Recognition of the Yersinia chaperone SycN by an antibody Fv

A histidine on a helix near the N terminus marks this site on SycN, a chaperone from Yersinia enterocolitica. Polar side chains lie beside it, and a C-terminal helix adds a partly hydrophobic face. All structures and outcomes here are computed predictions, not laboratory measurements.

Target: MSWIEPIISHFCQDLGVPTSSPLSPLIQLEMAQSGTLQLEQHGATLTLWLARSLAWHRCEDAMVKALTLTAAQKSGTLPLRAGWLGESQLVLFVSLDERSLTLPLLHQAFEQLLRLQQEVLAP

Starting Fv: VH: QVQLVQSGAEVKKPGASVKVSCKAFGYTYTYSASHWVRQAPGQGLEWVGWIFLFLGKTNYAQKFQGRVTMTRDTSISTAYMELSRLRSDDTAVYYCARSNLMGENPSAFQYWGQGTMVTVSS VL: DIQMTQSPSSVSASVGDRVTIACRASQSISNFLNWYQQRPGKAPQLLIYAADKLQSGVPSRFSGSGSGTDFTLTINSLQPEDFATYYCQQTLKYPYTFGGGTKLEIK

Modelled complex:
């Protein structure tokens, strides 16, 4: 917690997310277009969760596309993963090792999750 | 070559507003921060605030809260700062600056505009 | 707010000299410290980021050091074009704050 707290806090400030000291183990940001971002600390891992509710008729196609895109292992990208919450929430996520955490890595992770969400939802 | 070009000098009376623009050339990323920094004549640098161009979120220094509004139009690569209820101690050169949040220097102001002189006098 | 104190406020030196400029933060800022050069009538330019990392295109005679609260900018073998004012800046917490500046004058 101690040495990574400034990094996580700075990232939250960059996104306009109020934070406490000490940081909550779960931090949440609601976004109008992209859904909910959560930052979860558990053990030596920080996980970024991006969840978005979808219209019912889009769920099957979106999940197939998300699983297809995350199964492709690309050099130079983070290991993004996909899942579901309930019947209608697409969840995209990535876990980061706290021991190598940097502020640009957090921004890269968030940007990659957003790009993946956009690609999954593109016609 | 990234270049930030700001709107021209402004002379305003106390109580008026000013809106300064900052257009980026050679810059295609919206995942970046547009900062505003001012410098009164003969004085040091003072951070006014910033706008996250991707989300449109803003963060203002407390001393400007309620008087400053930062916006952007990503279709023309332009950020704006509007300062209202001007007073004589707002006389300064206003700079826009950009940082690449995903780069090696995510909080550093890598690119700067040429500055816009705003003079507030009666 | 995190206060940034620079010293000295001005310095006169000759071409070829080694110059050091100090910057102190009112609380630990880890390595969230940048250095800028501002020539008269011009916008600031980034020299050093993350306390000790040289920005691309900046001459190697510039270097930064420090962590926590105490930071130093060093200019080895001063050149005529180095006549400028230098600012440190913390970027750990909003509001971002600058030091008061150090004016470097060439004898």
């Amino acid at each position: 917690m101690s040495w990574i707290e400034p990094i996580i806090s700075h990232f939250c400030q960059d996104l306009g997310v109020p934070t406490s000291s000490p940081l909550s183990p779960l931090i949440q940001l609601e976004m109008a277009q992209s859904g909910t971002l959560q930052l979860e600390q558990h053990g030596a891992t920080l996980t970024l969760w991006l969840a978005r509710s979808l219209a019912w008729h889009r769920c099957e196609d979106a999940m197939v596309k998300a699983l297809t895109l995350t199964a492709a292992q690309k050099s130079g990208t983070l290991p993004l993963r996909a899942g579901w919450l309930g019947e209608s929430q697409l969840v995209l996520f990535v876990s980061l090792d706290e021991r190598s955490l940097t502020l640009p890595l957090l921004h890269q992770a968030f940007e990659q999750l957003l790009r993946l969400q956009q690609e999954v939802l593109a016609p | 070559q990234v270049q930030l070009v700001q709107s021209g000098a402004e002379v305003k009376k106390p109580g008026a507003s000013v809106k300064v623009s900052c257009k980026a050339f050679g810059y295609t990323y919206t995942y970046s921060a547009s900062h505003w920094v001012r410098q009164a004549p003969g004085q040091g640098l003072e951070w006014v605030g910033w706008i996250f161009l991707f989300l449109g979120k803003t963060n203002y220094a407390q001393k400007f809260q309620g008087r400053v509004t930062m916006t952007r139009d990503t279709s023309i690569s332009t950020a704006y700062m509007e300062l209202s209820r001007l007073r004589s101690d707002d006389t300064a050169v206003y700079y826009c600056a950009r940082s690449n949040l995903m780069g090696e220097n995510p909080s550093a102001f890598q690119y700067w505009g040429q500055g816009t002189m705003v003079t507030v006098s009666s | 707010d995190i206060q940034m104190t620079q010293s000295p406020s001005s310095v006169s030196a000759s071409v070829g000299d080694r110059v050091t400029i100090a910057c102190r933060a009112s609380q630990s800022i880890s390595n969230f410290l940048n250095w800028y050069q501002q020539r008269p009538g011009k916008a600031p330019q980034l020299l050093i980021y993350a306390a000790d990392k040289l920005q691309s295109g900046v001459p190697s005679r510039f270097s930064g050091s420090g962590s926590g609260t105490d930071f130093t900018l060093t200019i080895n073998s001063l050149q005529p074009e180095d006549f400028a004012t230098y600012y440190c800046q913390q970027t750990l917490k909003y509001p971002y704050t600058f030091g008061g500046g150090t004016k470097l004058e060439i004898k």

Binder residues carry H: for the heavy chain or L: for the light, and target residues have no prefix. Numbering is sequential along each chain, not by an antibody scheme. Initially, the light chain meets H10, Q13 and D14, while the heavy chain covers D14, L15 and the helix from L103 to L114. Each design is made from the template, the best design so far.

The first design changes Y to S at position H:29 and F to W at position L:32. The tyrosine has no lasting target contact, and the phenylalanine rests against H10. The model predicts a stronger interface, and this becomes the template. H:S29 makes no contact, but L:W32 spans H10 and L103. The larger ring is the likelier cause, though this pairing cannot establish that.

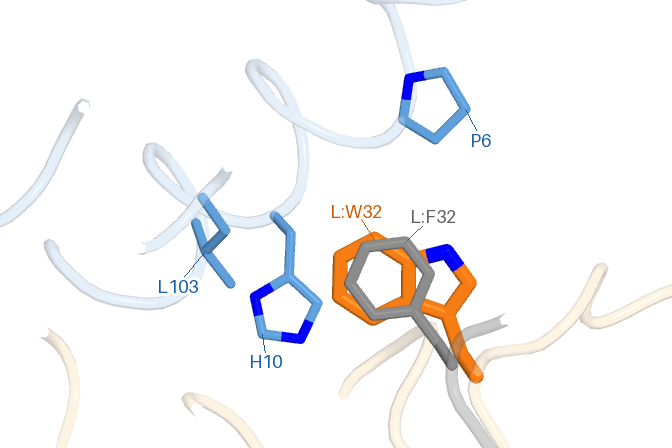
F to W at position L:32, with the old side chain gray, the new one orange and target residues P6, H10 and L103 blue. In every panel, a dashed line is a polar contact in that particular model; the text follows the consensus of the predictions, so the two can differ.

Changing Y to T at position L:96 replaces a hydrogen-bond partner of H10. Predicted affinity falls, and the edit is dropped. Threonine loses contact with the target, probably because its hydroxyl cannot reach as far.

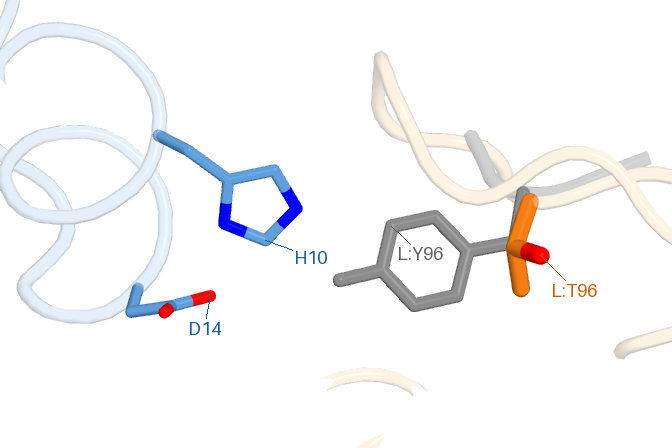
Y to T at position L:96, near H10 and D14.

The next design combines Y to S at position H:31, F to L at position H:52 and L to N at position L:92. The tyrosine hydrogen-bonds to H107 and lies against it, F110, E111 and L114; H:F52 touches L15; the L:92 backbone bonds to Q13. The modelled complex seems far more loosely bound, and the template stands. The latter two positions keep their contacts, whereas H:S31 offers only a backbone bond to E111. Losing the tyrosine ring is the likeliest cause, though it is not isolated.

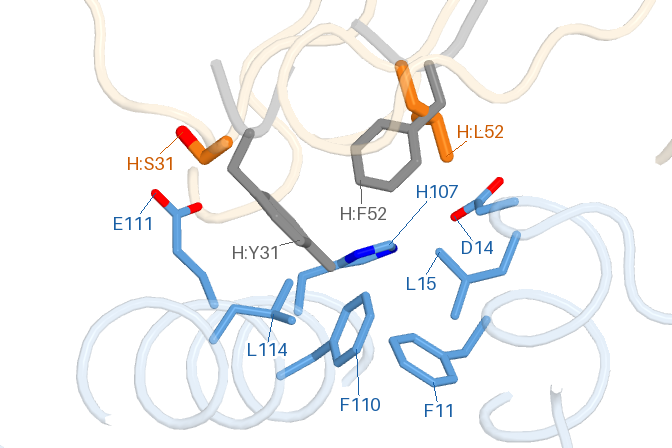
Y to S at position H:31 and F to L at position H:52, with L15, H107, F110, E111 and L114.

Another design makes M to L at position H:102, P to A at position H:106 and W to F at position L:32. Methionine touches H107, Q108 and E111; proline, L103 and P104; tryptophan, H10 and L103. The variant is predicted to bind less strongly and is set aside. Leucine preserves methionine's contacts, but both other positions lose L103, suggesting that covering this hydrophobic side chain matters.

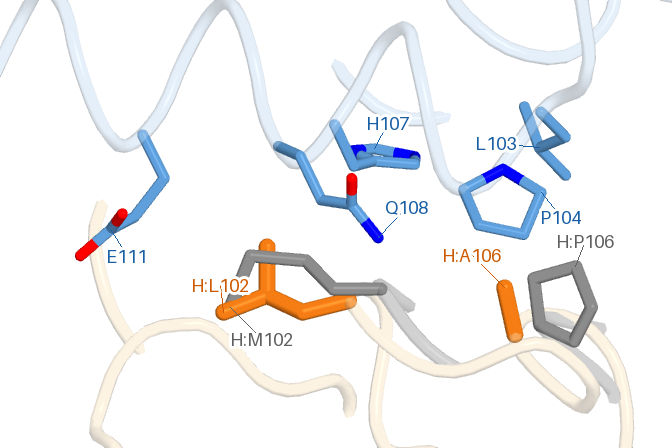
M to L at position H:102 and P to A at position H:106, with L103, P104, H107, Q108 and E111.

With P to F at position H:106, where proline meets L103 and P104, predicted binding stays about level and the template is kept. Phenylalanine touches the same pair, so its extra bulk apparently adds little.

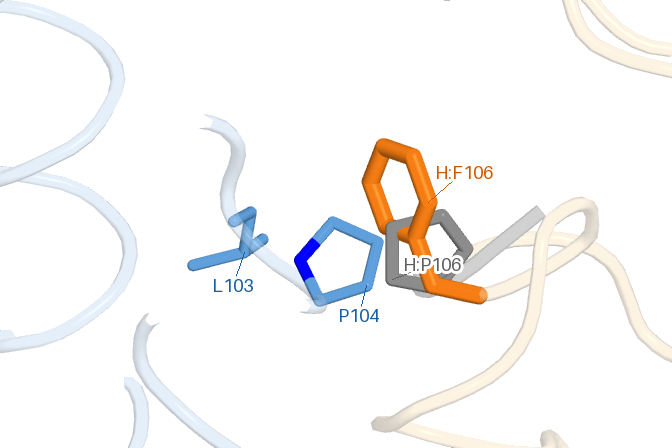
P to F at position H:106, beside L103 and P104.

The edit T to M at position L:91 alters a residue whose backbone bonds to H10. The model reports a weaker interface, so threonine stays. The backbone bond survives, but L:Y94 loses its hydrogen bond to D14, and L:Y96 switches from H10 to Q13. The longer side chain may displace these neighbours.

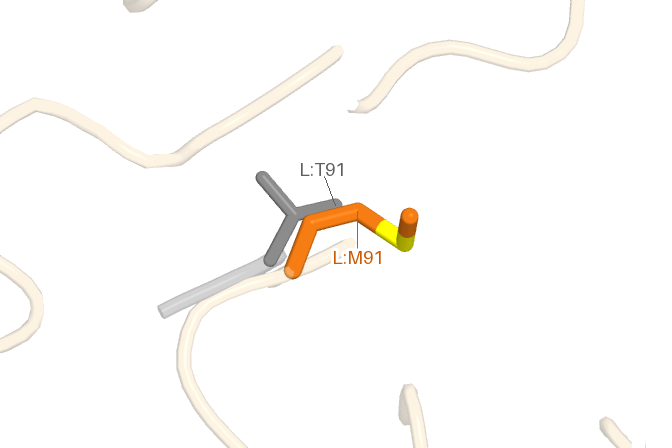
T to M at position L:91, with no target residue close enough to be drawn.

Changing A to L at position H:33 enlarges a residue with no persistent target contact. Predicted affinity rises, and the edit enters the template. Leucine lies against D14, and H:W50 now reaches G16, plausibly because a gap in the interface is filled.

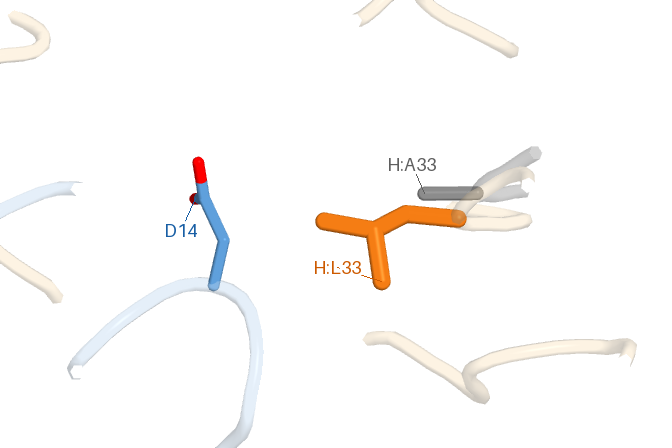
A to L at position H:33, near D14.

Next comes W to F at position L:32 alone, replacing the ring that spans H10 and L103. The computed complex seems looser, and tryptophan is retained. Phenylalanine touches only H10, and the bond from L:Y96 to H10 disappears. This supports a contribution from the broad indole ring in the first design.

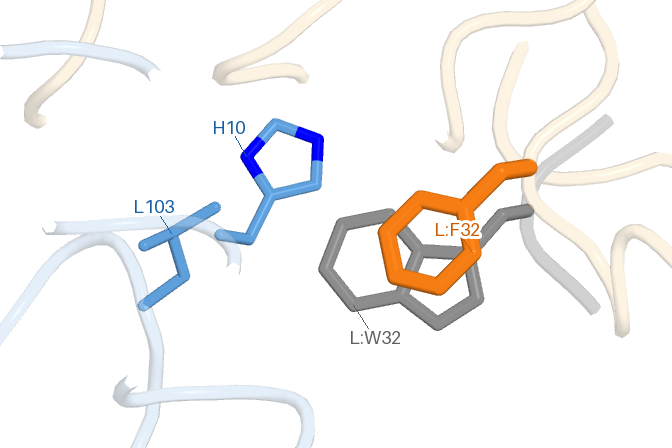
W to F at position L:32, with H10 and L103.

One design joins T to D at position H:30, F to Y at position H:54 and G to S at position H:103. Threonine has no regular contact, phenylalanine touches L114 and Q118, and glycine grazes P104. The variant is expected to bind slightly more strongly and becomes the template. H:Y54 rests on L114 and R115 and hydrogen-bonds to Q118, while the other two gain no contacts. No single edit can be credited.

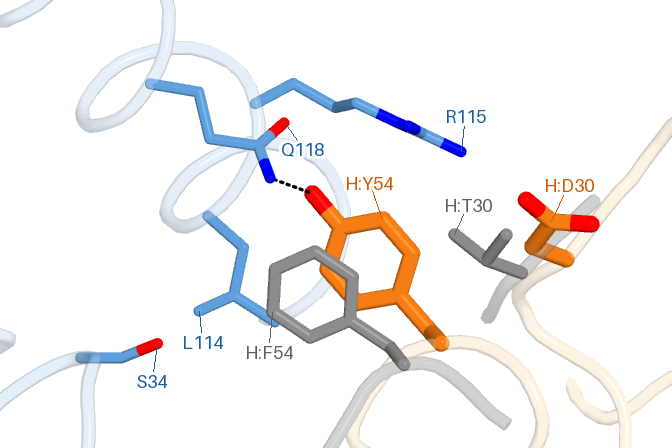
F to Y at position H:54 and T to D at position H:30, with S34, L114, R115 and Q118.

The following design makes W to Q at position H:50, K to F at position H:57 and P to V at position H:106. Tryptophan covers D14 and G16, lysine touches G16, and proline meets L103 and P104. Predicted binding goes down, and none is kept. Glutamine bonds to the D14 backbone, phenylalanine reaches L15, L29 and M31, and valine keeps proline's partners. The lost tryptophan surface may outweigh the gains.

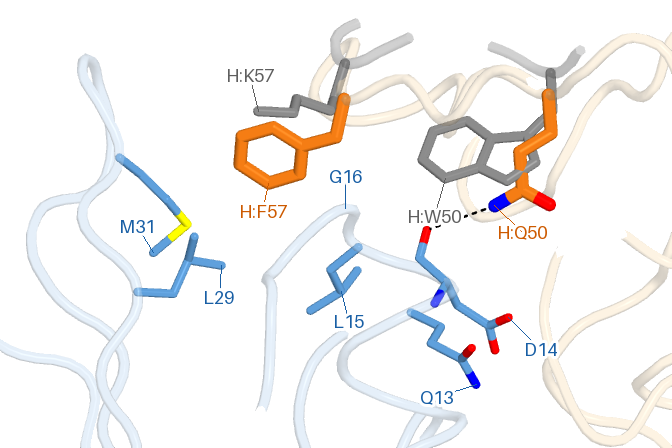
W to Q at position H:50 and K to F at position H:57, with D14, L15, G16, L29 and M31.

Then come F to M at position H:52, Y to D at position H:54 and M to Y at position H:102. The old residues touch, respectively, L15; L114, R115 and Q118; and H107, Q108 and E111. The model predicts a far weaker interface, and the template stands. H:M52 leaves L15, H:D54 trades its contacts for a salt bridge to R115, and H:Y102 shifts to P104. The charge pair apparently cannot repay so much lost packing, though the blame cannot be apportioned.

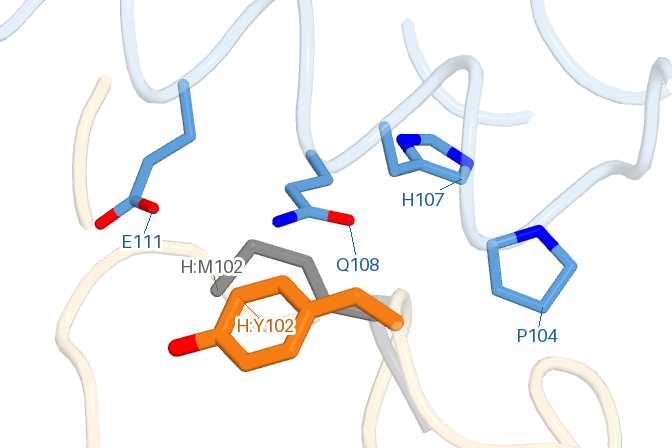
M to Y at position H:102, with P104, H107, Q108 and E111.

The edit Y to F at position H:54 removes the hydroxyl bonded to Q118 from a ring lying on L114 and R115. Predicted affinity is essentially flat, and tyrosine stays. Phenylalanine keeps the ring contacts, so the hydrogen bond seems dispensable and is a doubtful explanation for the earlier slight gain.

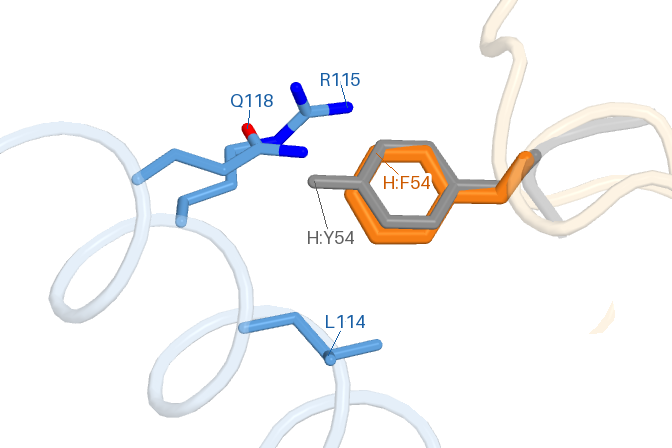
Y to F at position H:54, with L114, R115 and Q118.

Changing S to T at position H:107 adds a methyl group to a residue that just brushes H10. The modelled complex seems slightly tighter, and the edit is carried forward. Threonine settles against H10, as does L:Y94, and L:W32 reaches P6. The small addition probably makes the fit around the histidine more snug.

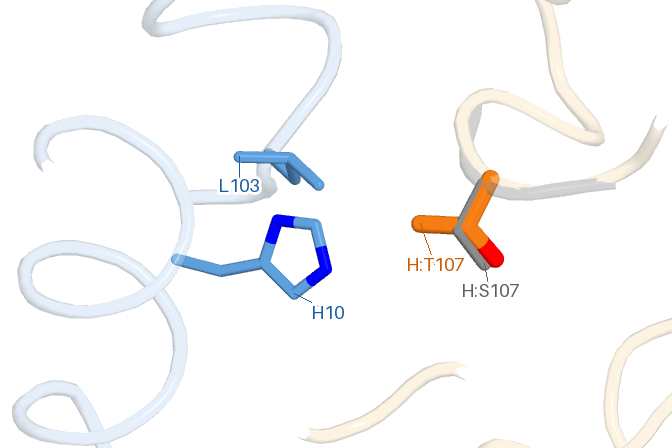
S to T at position H:107, near H10 and L103.

The edit L to N at position H:33 replaces a leucine that now only skims D14. The variant is predicted to bind less strongly, so leucine remains. Asparagine skims D14 too, so direct contact does not explain the result. However, H:K57, H:L101 and H:T107 lose contacts, suggesting that leucine's nonpolar bulk supports the surrounding loops.

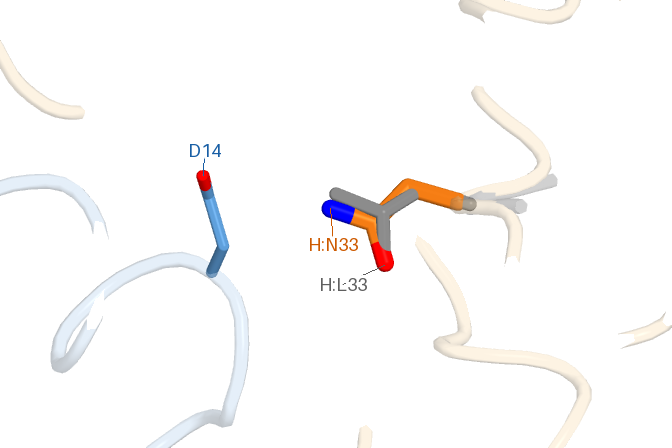
L to N at position H:33, near D14.

With K to I at position H:57, where lysine touches G16, expected binding hardly moves and the template is unchanged. Isoleucine touches L15 instead, and H:D30 forms a salt bridge with R115, but some packing around D14 and G16 lapses. These changes may cancel.

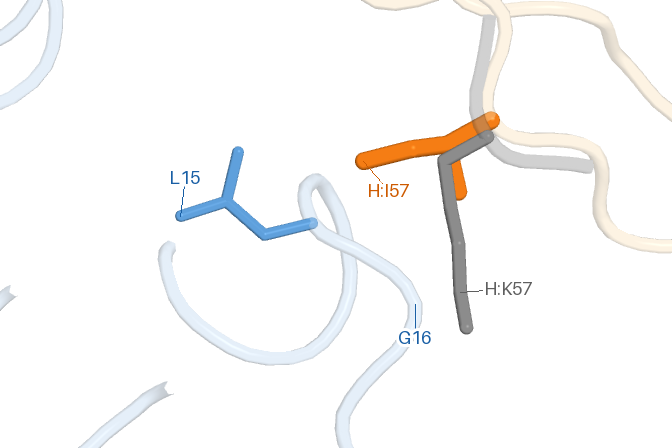
K to I at position H:57, with L15 and G16.

Changing T to Y at position H:107 puts an aromatic ring where threonine meets H10. The model predicts a much weaker interface, and threonine is kept. Tyrosine hydrogen-bonds to H10 and D14 and lies against both and L103, so its own contacts do not explain the loss. It may crowd the site, since H:W50 and H:K57 leave G16 and H:L101 leaves D14.

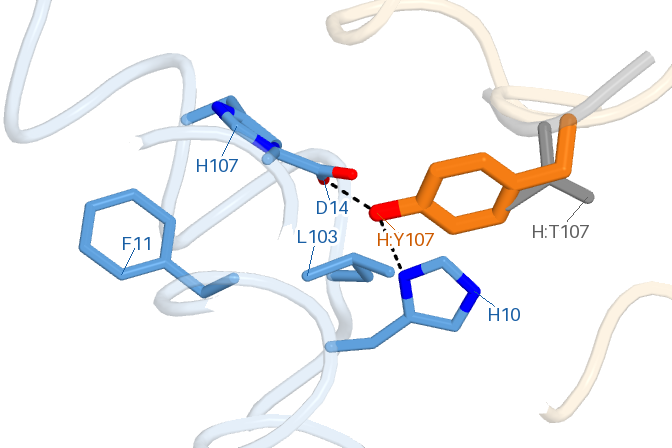
T to Y at position H:107, with H10, F11, D14, L103 and H107.

The best design is the template carrying H:S29, H:D30, H:L33, H:Y54, H:S103, H:T107 and L:W32. It is predicted to bind far better than the start, and its interface is modelled with confidence.

Final Fv: VH: QVQLVQSGAEVKKPGASVKVSCKAFGYTSDYSLSHWVRQAPGQGLEWVGWIFLYLGKTNYAQKFQGRVTMTRDTSISTAYMELSRLRSDDTAVYYCARSNLMSENPTAFQYWGQGTMVTVSS VL: DIQMTQSPSSVSASVGDRVTIACRASQSISNWLNWYQQRPGKAPQLLIYAADKLQSGVPSRFSGSGSGTDFTLTINSLQPEDFATYYCQQTLKYPYTFGGGTKLEIK

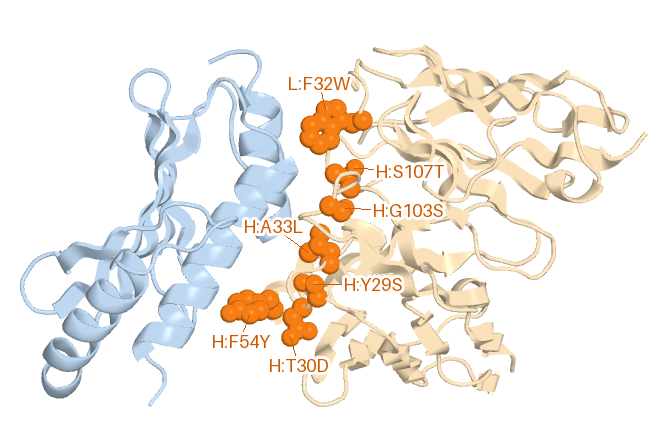
The final complex, with the target pale blue, the binder pale orange and side chains that differ from the start as orange spheres.

The predictions favor a binder that closely surrounds H10, with tryptophan at L:32 bridging to L103, tyrosine at L:96 supplying a hydrogen bond, and compact threonines at H:107 and L:91. Near D14 they favor nonpolar leucine at H:33, with L:Y94 bonding to the aspartate. Less certainly, because the evidence comes from combined edits, they favor aromatic rings at H:50 and H:52 over D14 and L15, and tyrosine at H:31 with an aliphatic chain at H:102 around H107 and E111. H:54 accepts phenylalanine or tyrosine, H:57 lysine or isoleucine, and H:106 proline or phenylalanine. The predictions disfavor shrinking the contacting aromatics, trading packed surface for isolated polar bonds, and adding large side chains at H:107 or L:91.